Student: What surface does this nanobody cover on its target, an ATP-binding cassette domain-containing protein from Clostridium?

The target sequence is MIEIRRLNKSYKNNVIFNECTISFESNKINFLMGANGQGKTTLFKCLLNLDNYSGEILFDDYKFKDIINNIFAIYDDSPLYLNLTGLQNISIFLERKVSKHEYEAFQNILSNRILERKVREYSYGQKKILSIIIAFLKAPKYLIIDEISNGLDFETMIWLKDNLKLLSKNTTIIATGHQFEFYNNIIDNLYIINDKKIVQVDKKFKDKGLSSVYEQFISKH

The starting nanobody is EVQLVESGGGQVETGGSLRLSCQASGSGFSLRNMAWFRQRPGKEREFVATIFGIPFITTYGSSVKGRFTISRDNAKSTVYLQMNSLKPEDTAVYYCYALRNGEESWGQGTQVTVSS

Computed backbone of the complex, before any changes:
């Protein structure tokens, strides 16, 4: 499981987290809900060791430096190599050549012509799909997802939901976003950022739906 | 909906091998994500292996990685689990699993017993 122990994080005088202690369940889809500016991106930076904090973050009793090769992240500014092709990006992140069989499978999601083009020529949605393909091929122990489904077509969203559900059987996933209809029927656990802490929501959230929970706990409108 | 029928279970000695098969009915097999789960005596059902329809990749539970191989034959609508170097801890009921459009389908299960 991913354990957060007495996490403190602030920017100048803006306190984001104060003595935050929470755990995310192993090999589950853990969804993090919160209003914009409440610390979702800050948490992800702390989890990925991209920002300083006090307290501890442990991945199955290991620190980030010991699991750096087993964690992957998908977010809006994912570090794709824009001057390299889609295939070259896949090969770099996997540290091996793409097999003929893998290449043929990708053409059902991204055409061979797109995969042979430089990523700078990709649409936002195409870059997102490429990052998702890389994440699945790496099959990391830990997957961090920020804003995954926006701008994807219906067929791609269905494919993604099924794949995330099965990937989570061997991967601990922490996801966030406002695409509640996408997550409603696939998440295992719900967490809310509230008052500089993170709390787990009772499993009864599945009866209400994520939009209703958001309106009840986050939105004032 | 898809119906799943497992076969190939049985009794084998430690260090032995078995091959499980899962026959799927219904359309669209080549696009389906398929998996094996198992339930060991007195334990909850646990993940064994997945073979994705798209992208075509496989994933394995840590206790079976390197010993078990999942594969598929789309022409026969069949998923296989090759189990090598079997241990007594692998004794379980093995379930075939399919997922499409958020809908789960489970087989009836096939017993695997690994004796000392």
């Amino acid at each position: 499981m991913i354990e957060i122990r007495r996490l403190n994080k602030s920017y100048k005088n803006n306190v984001i987290f104060n003595e935050c202690t929470i755990s995310f369940e192993s090999n589950k889809i853990n969804f993090l809900m919160g209003a914009n500016g409440q610390g979702k991106t800050t948490l992800f930076k702390c989890l990925l060791n991209l920002d300083n904090y006090s307290g501890e973050i442990l991945f199955d009793d290991y620190k980030f430096k010991d699991i750096i090769n087993n964690i992957f992240a998908i977010y809006d500014d994912s570090p794709l190599y824009l001057n390299l092709t889609g295939l070259q990006n896949i090969s770099i992140f996997l540290e091996r050549k793409v097999s003929k069989h893998e290449y043929e499978a990708f053409q059902n999601i991204l055409s061979n012509r797109i995969l042979e083009r430089k990523v700078r020529e990709y649409s936002y949605g195409q870059k997102k799909i490429l990052s998702i393909i890389i994440a699945f091929l790496k099959a990391p122990k830990y997957l961090i997802i920020d804003e995954i489904s926006n701008g994807l077509d219906f067929e791609t969203m269905i494919w993604l939901k099924d794949n995330l559900k099965l990937l989570s059987k061997n991967t601990t996933i922490i996801a966030t976003g406002h695409q509640f209809e996408f997550y409603n029927n696939i998440i295992d656990n719900l967490y809310i950022i509230n008052d500089k802490k993170i709390v787990q929501v009772d499993k009864k959230f599945k009866d209400k739906g994520l939009s209703s929970v958001y309106e009840q706990f986050i939105s004032k409108h | 909906e898809v119906q799943l029928v497992e076969s190939g279970g049985g009794q084998v000695e430690t260090g032995g091998s078995l091959r499980l098969s899962c026959q799927a009915s219904g359309s669209g097999f080549s696009l389906r994500n398929m998996a094996w789960f198992r339930q060991r005596p007195g334990k909850e059902r646990e993940f064994v292996a997945t073979i994705f329809g798209i992208p075509f990749i496989t994933t394995y539970g840590s206790s079976v990685k390197g010993r078990f191989t999942i594969s598929r034959d789309n022409a026969k609508s069949t998923v296989y689990l090759q189990m090598n170097s079997l241990k007594p801890e692998d004794t379980a009921v093995y379930y075939c699993y399919a997922l499409r459009n958020g809908e789960e389908s489970w087989g009836q299960g096939t017993q695997v017993t690994v004796s000392s």

Tutor: A largely helical patch. Numbering each chain sequentially, without an antibody scheme, the binder's CDR2 loop lies against the target's F106, I109, F136, L137 and W159. CDR3 meets target D162, K165 and L166, and the framework reaches K169 and N170. All structures and binding changes here are a computer model's predictions, not measurements.

Student: What does F52A/F56L/Y97R do? Binder F52 rests on target N163, L166 and L167, F56 on H101, and Y97 on L166.

Tutor: It is predicted to weaken binding greatly, and no reliable pose emerges. Removing aromatic rings across the interface may cost too much packing, but the mutations cannot be judged separately.

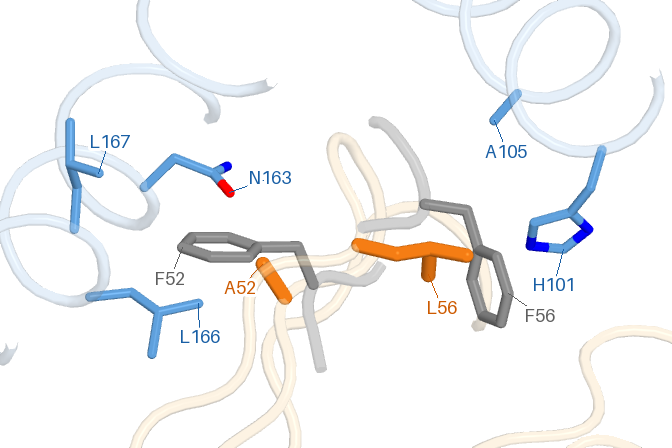
F52A and F56L near target H101, N163, L166 and L167, with old side chains gray, new ones orange and target residues blue. These views use one predicted model apiece and draw its polar contacts as dashes; the text goes by what most predictions agree on, which may be fewer bonds.

Student: And Y97H/R100P? Y97 leans on target L166, while R100 only grazes D162.

Tutor: This mutant badly underperforms the starting design in silico, with no trustworthy placement. Histidine is smaller and more polar than tyrosine, and proline restricts the backbone, so either could unsettle CDR3.

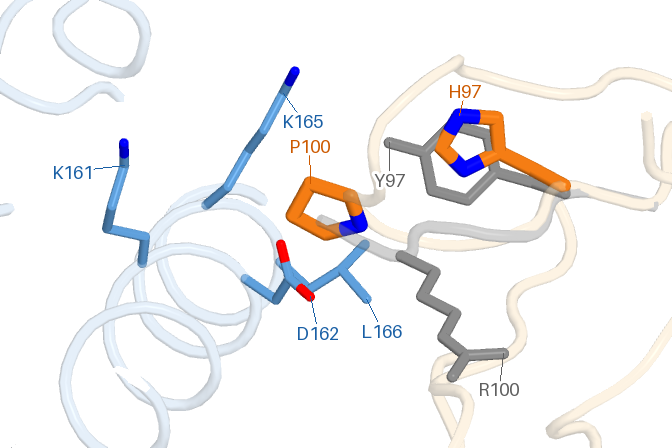
Y97H and R100P, laid onto the earlier pose, near target K161, D162, K165 and L166.

Student: F52L/L99V/R100S changes F52 and R100 again, along with L99, which lies against target D162, K165 and L166.

Tutor: The combination is predicted to be harmless but no help, so the start remains the running best. Binder L52 touches target F136 and L166, V99 keeps only D162, and S100 still grazes D162. Binder I54 loses its backbone hydrogen bonds, while E104 gains a salt bridge to target K169. Gains and losses may cancel.

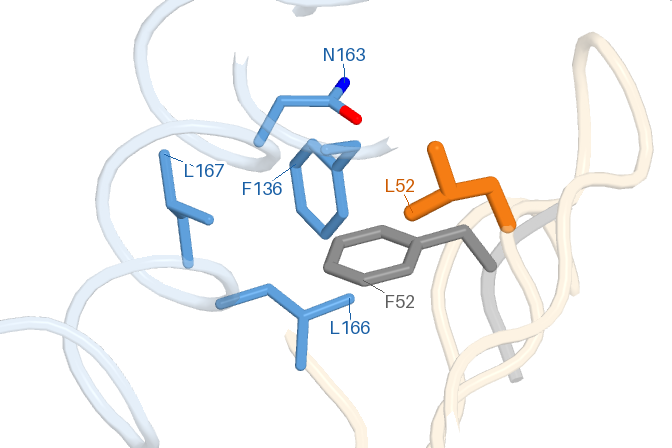
F52L among target F136, N163, L166 and L167.

Student: What about P55D/I57F? P55 nestles against target F106, F136 and W159, and I57 against F136 and L137.

Tutor: It is expected to be a weaker binder, and its pose is uncertain. Aspartate would bring a charge into oily surroundings, and phenylalanine might crowd its neighbours.

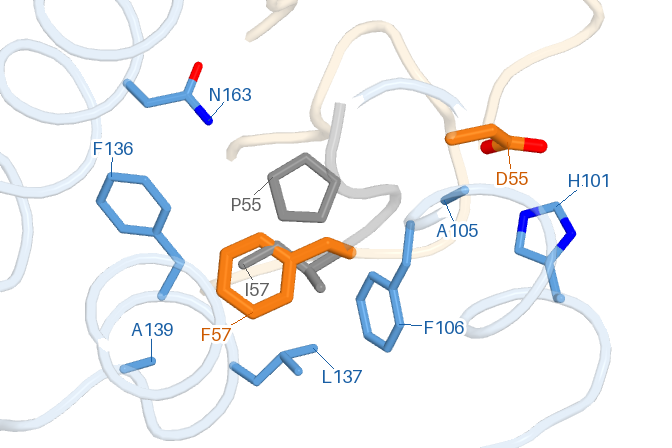
P55D and I57F, laid onto the earlier pose, near target F106, F136 and L137.

Student: F56I/Y97R replaces the rings touching target H101 and L166, respectively. How does it fare?

Tutor: It is predicted to be very harmful, with no dependable pose. Arginine at 97 would sit near target K165 and K169, where like charges could repel, though F56I may also contribute.

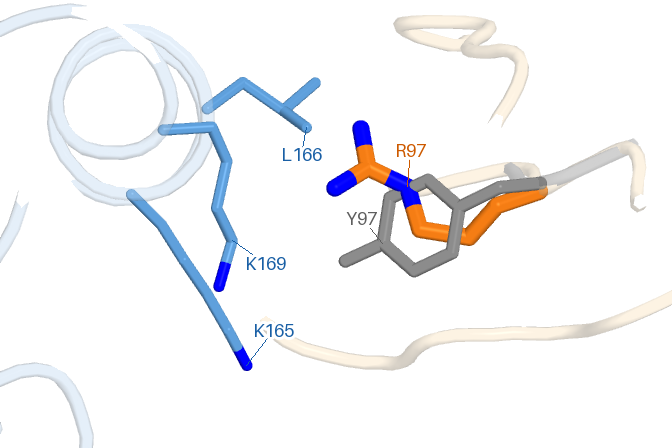
Y97R, laid onto the earlier pose, beside target K165, L166 and K169.

Student: And F56M/N101L? Besides F56's contact with target H101, binder N101 touches target I158 and hydrogen bonds to D162 through its own backbone.

Tutor: The pair is predicted to weaken binding sharply, and the model cannot place the binder with confidence. Leucine could in principle keep a backbone bond, so the old contacts offer no clear explanation.

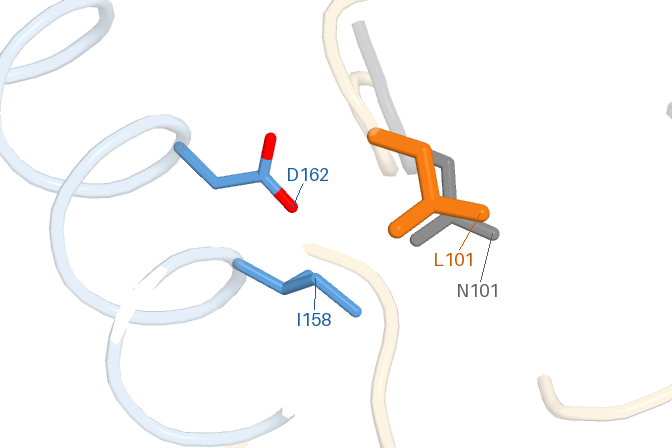
N101L beside target I158 and D162.

Student: Next is I57V/G102L. I57 contacts target F136 and L137, and G102 makes a backbone hydrogen bond to D162.

Tutor: This is expected to be a much stronger binder, and it becomes the running best. Binder L102 keeps the backbone bond and reaches target K161, K165, N185 and I186. V57 retains L137, while binder E104 loses its salt bridge to K165. Leucine probably covers surface that glycine leaves bare, including the greasy stems of the lysines, although V57 may share the credit.

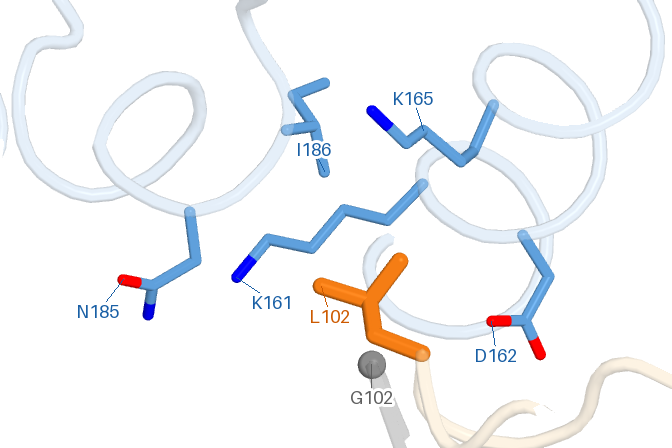
G102L among target K161, D162, K165, N185 and I186.

Student: On that background, what does T50R/F52Y/I54F do? T50 touches target L166, and F52 touches N163, L166 and L167. I54 lies on A105, I109 and W159, with backbone bonds to W159 and N163.

Tutor: It outperforms the running best in silico and replaces it. Binder R50 lies along target L166 and L167 and hydrogen bonds to L166's backbone. Y52 stays on N163 and L166, while F54 covers N108, I109 and W159, keeping the backbone bond to N163. Arginine's reach and phenylalanine's broad face could both help, but neither is tested alone.

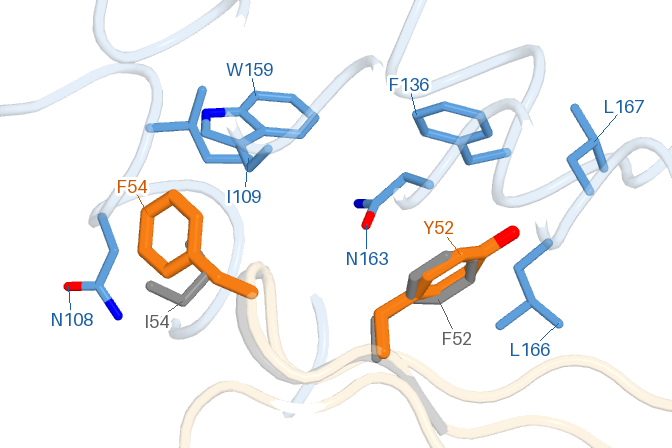
F52Y and I54F, with the old binder laid onto the new pose, near target N108, I109, W159, N163 and L166.

Student: Then R50L/Y97E? R50 has those contacts with target L166 and L167, and Y97 now touches both L166 and K169.

Tutor: It is predicted to be severely harmful, leaving no convincing pose. Leucine cannot make arginine's side-chain hydrogen bond. Glutamate might pair with target K169, but would cover L166 poorly.

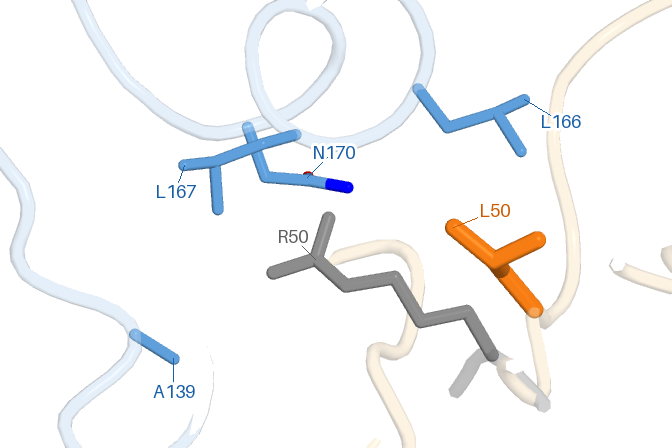
R50L near target A139, L166, L167 and N170.

Student: What of F56A/E103R? F56 rests on target H101 and also bonds to it through the binder's backbone. E103 has no lasting target contact.

Tutor: These mutations are predicted to strengthen binding, and both are carried forward. A56 keeps the backbone bond, R103 makes no stable contact, and binder N33 gains a hydrogen bond to the backbone of target D162. The ring at 56 appears dispensable here, but the contacts do not clearly explain the gain.

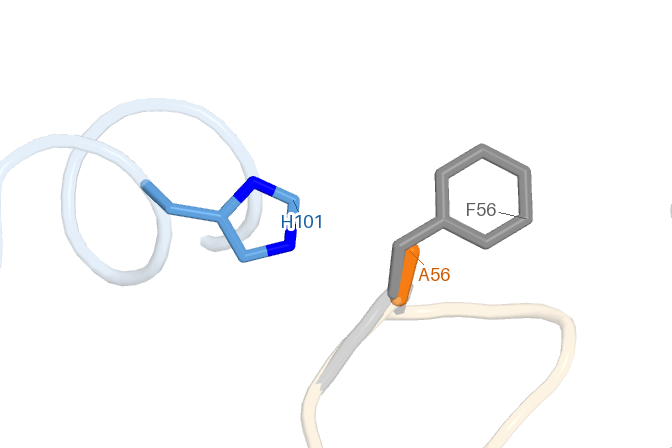
F56A beside target H101.

Student: How about P55F/L102E? P55 now sits against target A105, F106, I109 and W159. L102 touches K161, N185 and I186, with its backbone bonded to D162.

Tutor: In silico, this underperforms the running best by a wide margin. The new glutamate forms a salt bridge with target K161 and keeps I186 and the D162 bond, but loses N185. Binder F55 touches I109, F136 and W159, and N33 loses its hydrogen bonds. Perhaps the bulkier ring shifts CDR2, or the salt bridge fails to repay leucine's packing.

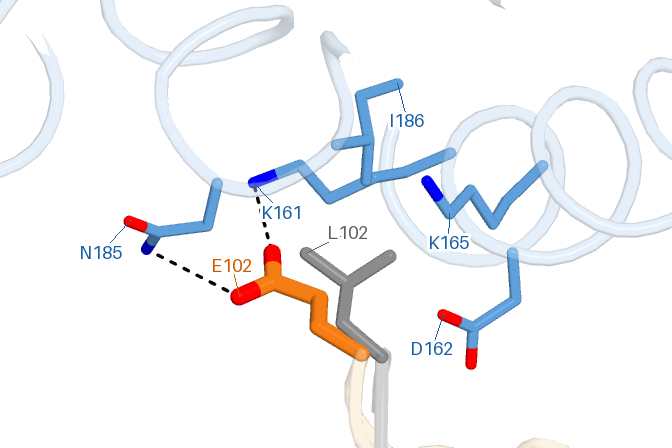
L102E among target K161, D162, K165, N185 and I186.

Student: And F54L/P55Y? F54 covers target N108, I109 and W159 and bonds to N163, next to P55 on A105, F106, I109 and W159.

Tutor: It is expected to be a far weaker binder. L54 no longer holds any target contact. Y55 touches target A105 and I109 and makes a backbone bond to H101, but misses F106 and W159. With both residues off W159, the loop has probably lost its hydrophobic seat.

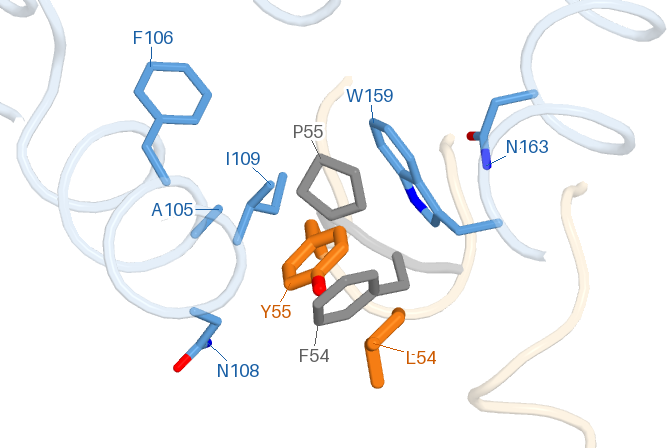
F54L and P55Y near target A105, F106, N108, I109, W159 and N163.

Student: What happens with T59S/Y97F/L99Y? T59 touches target L137, Y97 touches L166 and K169, and L99 touches D162, K165 and L166.

Tutor: Together they are predicted to weaken binding substantially. S59 only brushes the target, F97 loses K169, and Y99 loses L166. Binder L102 also loses target K161, I186 and its bond to D162, suggesting that the larger residue at 99 may displace CDR3.

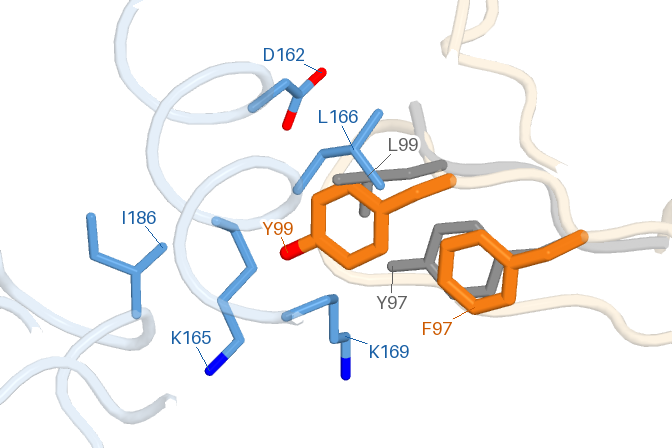
Y97F and L99Y near target D162, K165, L166, K169 and I186.

Student: And T59F/E104Q? T59 rests on target L137, and binder E104 now has a salt bridge to target K169.

Tutor: The mutant falls far short, underperforming in silico with no credible pose. Glutamine lacks the charge for that salt bridge, and phenylalanine may not fit where threonine does.

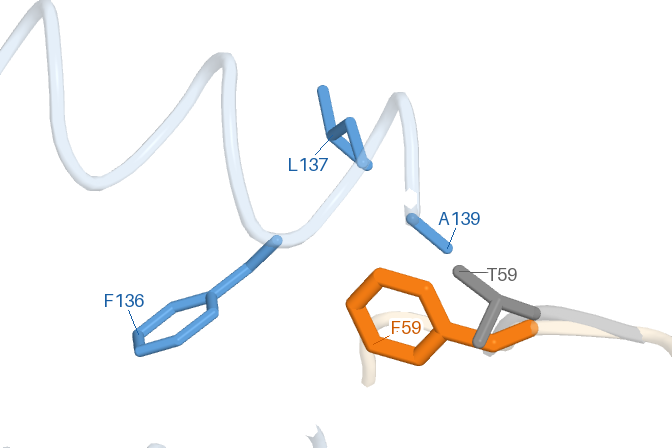
T59F, laid onto the earlier pose, near target F136, L137 and A139.

Student: What does A35T/R50I give? A35 scarcely reaches target L166, while R50 lies on L166 and L167 and bonds to L166's backbone.

Tutor: It is predicted to be highly harmful, and the pose is unresolved. Like leucine, isoleucine cannot supply that hydrogen bond. Yet the start has a pose without it, so crowding by the new branched side chains may matter too.

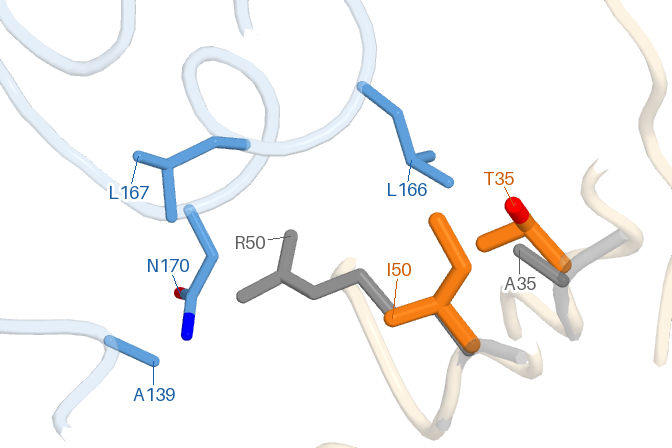
A35T and R50I, laid onto the earlier pose, near target A139, L166, L167 and N170.

Student: What about N33Q/F54E/P55Y? N33 touches target L166 and hydrogen bonds to N163 and D162's backbone. F54 and P55 share target I109 and W159.

Tutor: A much weaker binder is expected, with no reliable placement. Glutamate would put charge on a hydrophobic patch, tyrosine would change the loop's shape, and glutamine might overshoot asparagine's partners.

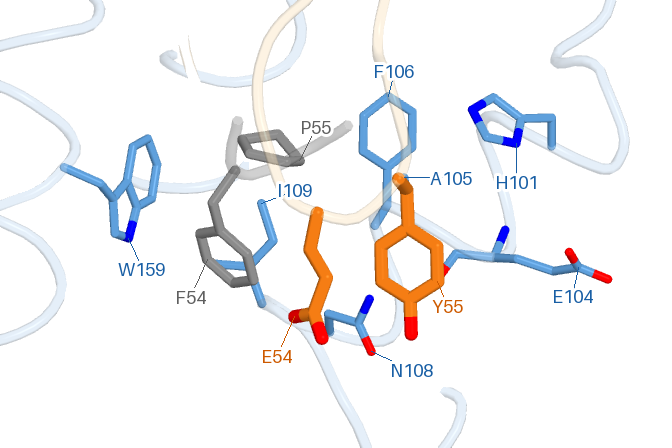
F54E and P55Y, laid onto the earlier pose, near target F106, N108, I109 and W159.

Student: And N33V/T59V, where N33 bonds to target D162 and N163, and T59 touches L137?

Tutor: This is predicted to weaken binding markedly, again without a trustworthy pose. Valine resembles threonine in shape but cannot replace asparagine's side-chain hydrogen bonds, making N33V the likelier cause, though it is not isolated.

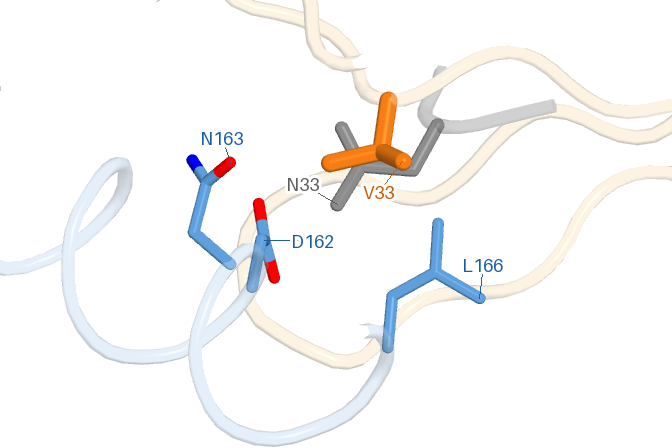
N33V beside target D162, N163 and L166.

Student: Which design is best overall?

Tutor: The one carrying T50R/F52Y/I54F/F56A/I57V/G102L/E103R, which has a confidently modelled interface and is expected to be a much stronger binder than the start.

Its sequence is EVQLVESGGGQVETGGSLRLSCQASGSGFSLRNMAWFRQRPGKEREFVARIYGFPAVTTYGSSVKGRFTISRDNAKSTVYLQMNSLKPEDTAVYYCYALRNLRESWGQGTQVTVSS

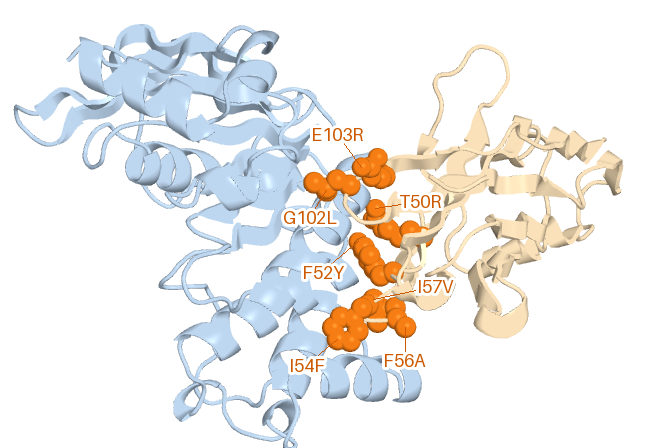
The whole final complex, with the target pale blue, the binder pale orange and side chains that differ from the start as orange spheres.

Student: So what does this target want from a binder?

Tutor: The predictions favor hydrophobic cover with well-placed polar bonds. In CDR2, that means phenylalanine at 54 and compact proline at 55 against target I109 and W159, with small residues at 56, 57 and 59. Around target L166, they favor tyrosines at binder 52 and 97, leucine at 99, and hydrogen bonding from N33 and R50. In CDR3, binder L102 covers target K161, N185 and I186, backbone bonds hold D162, and binder E104 pairs with target K169.

They disfavor charge at binder 54, 55, 97 or 102, large rings at 55, 59 or 99, and purely hydrophobic replacements for N33 or R50. Since every mutant combines mutations, each single-position preference remains an inference.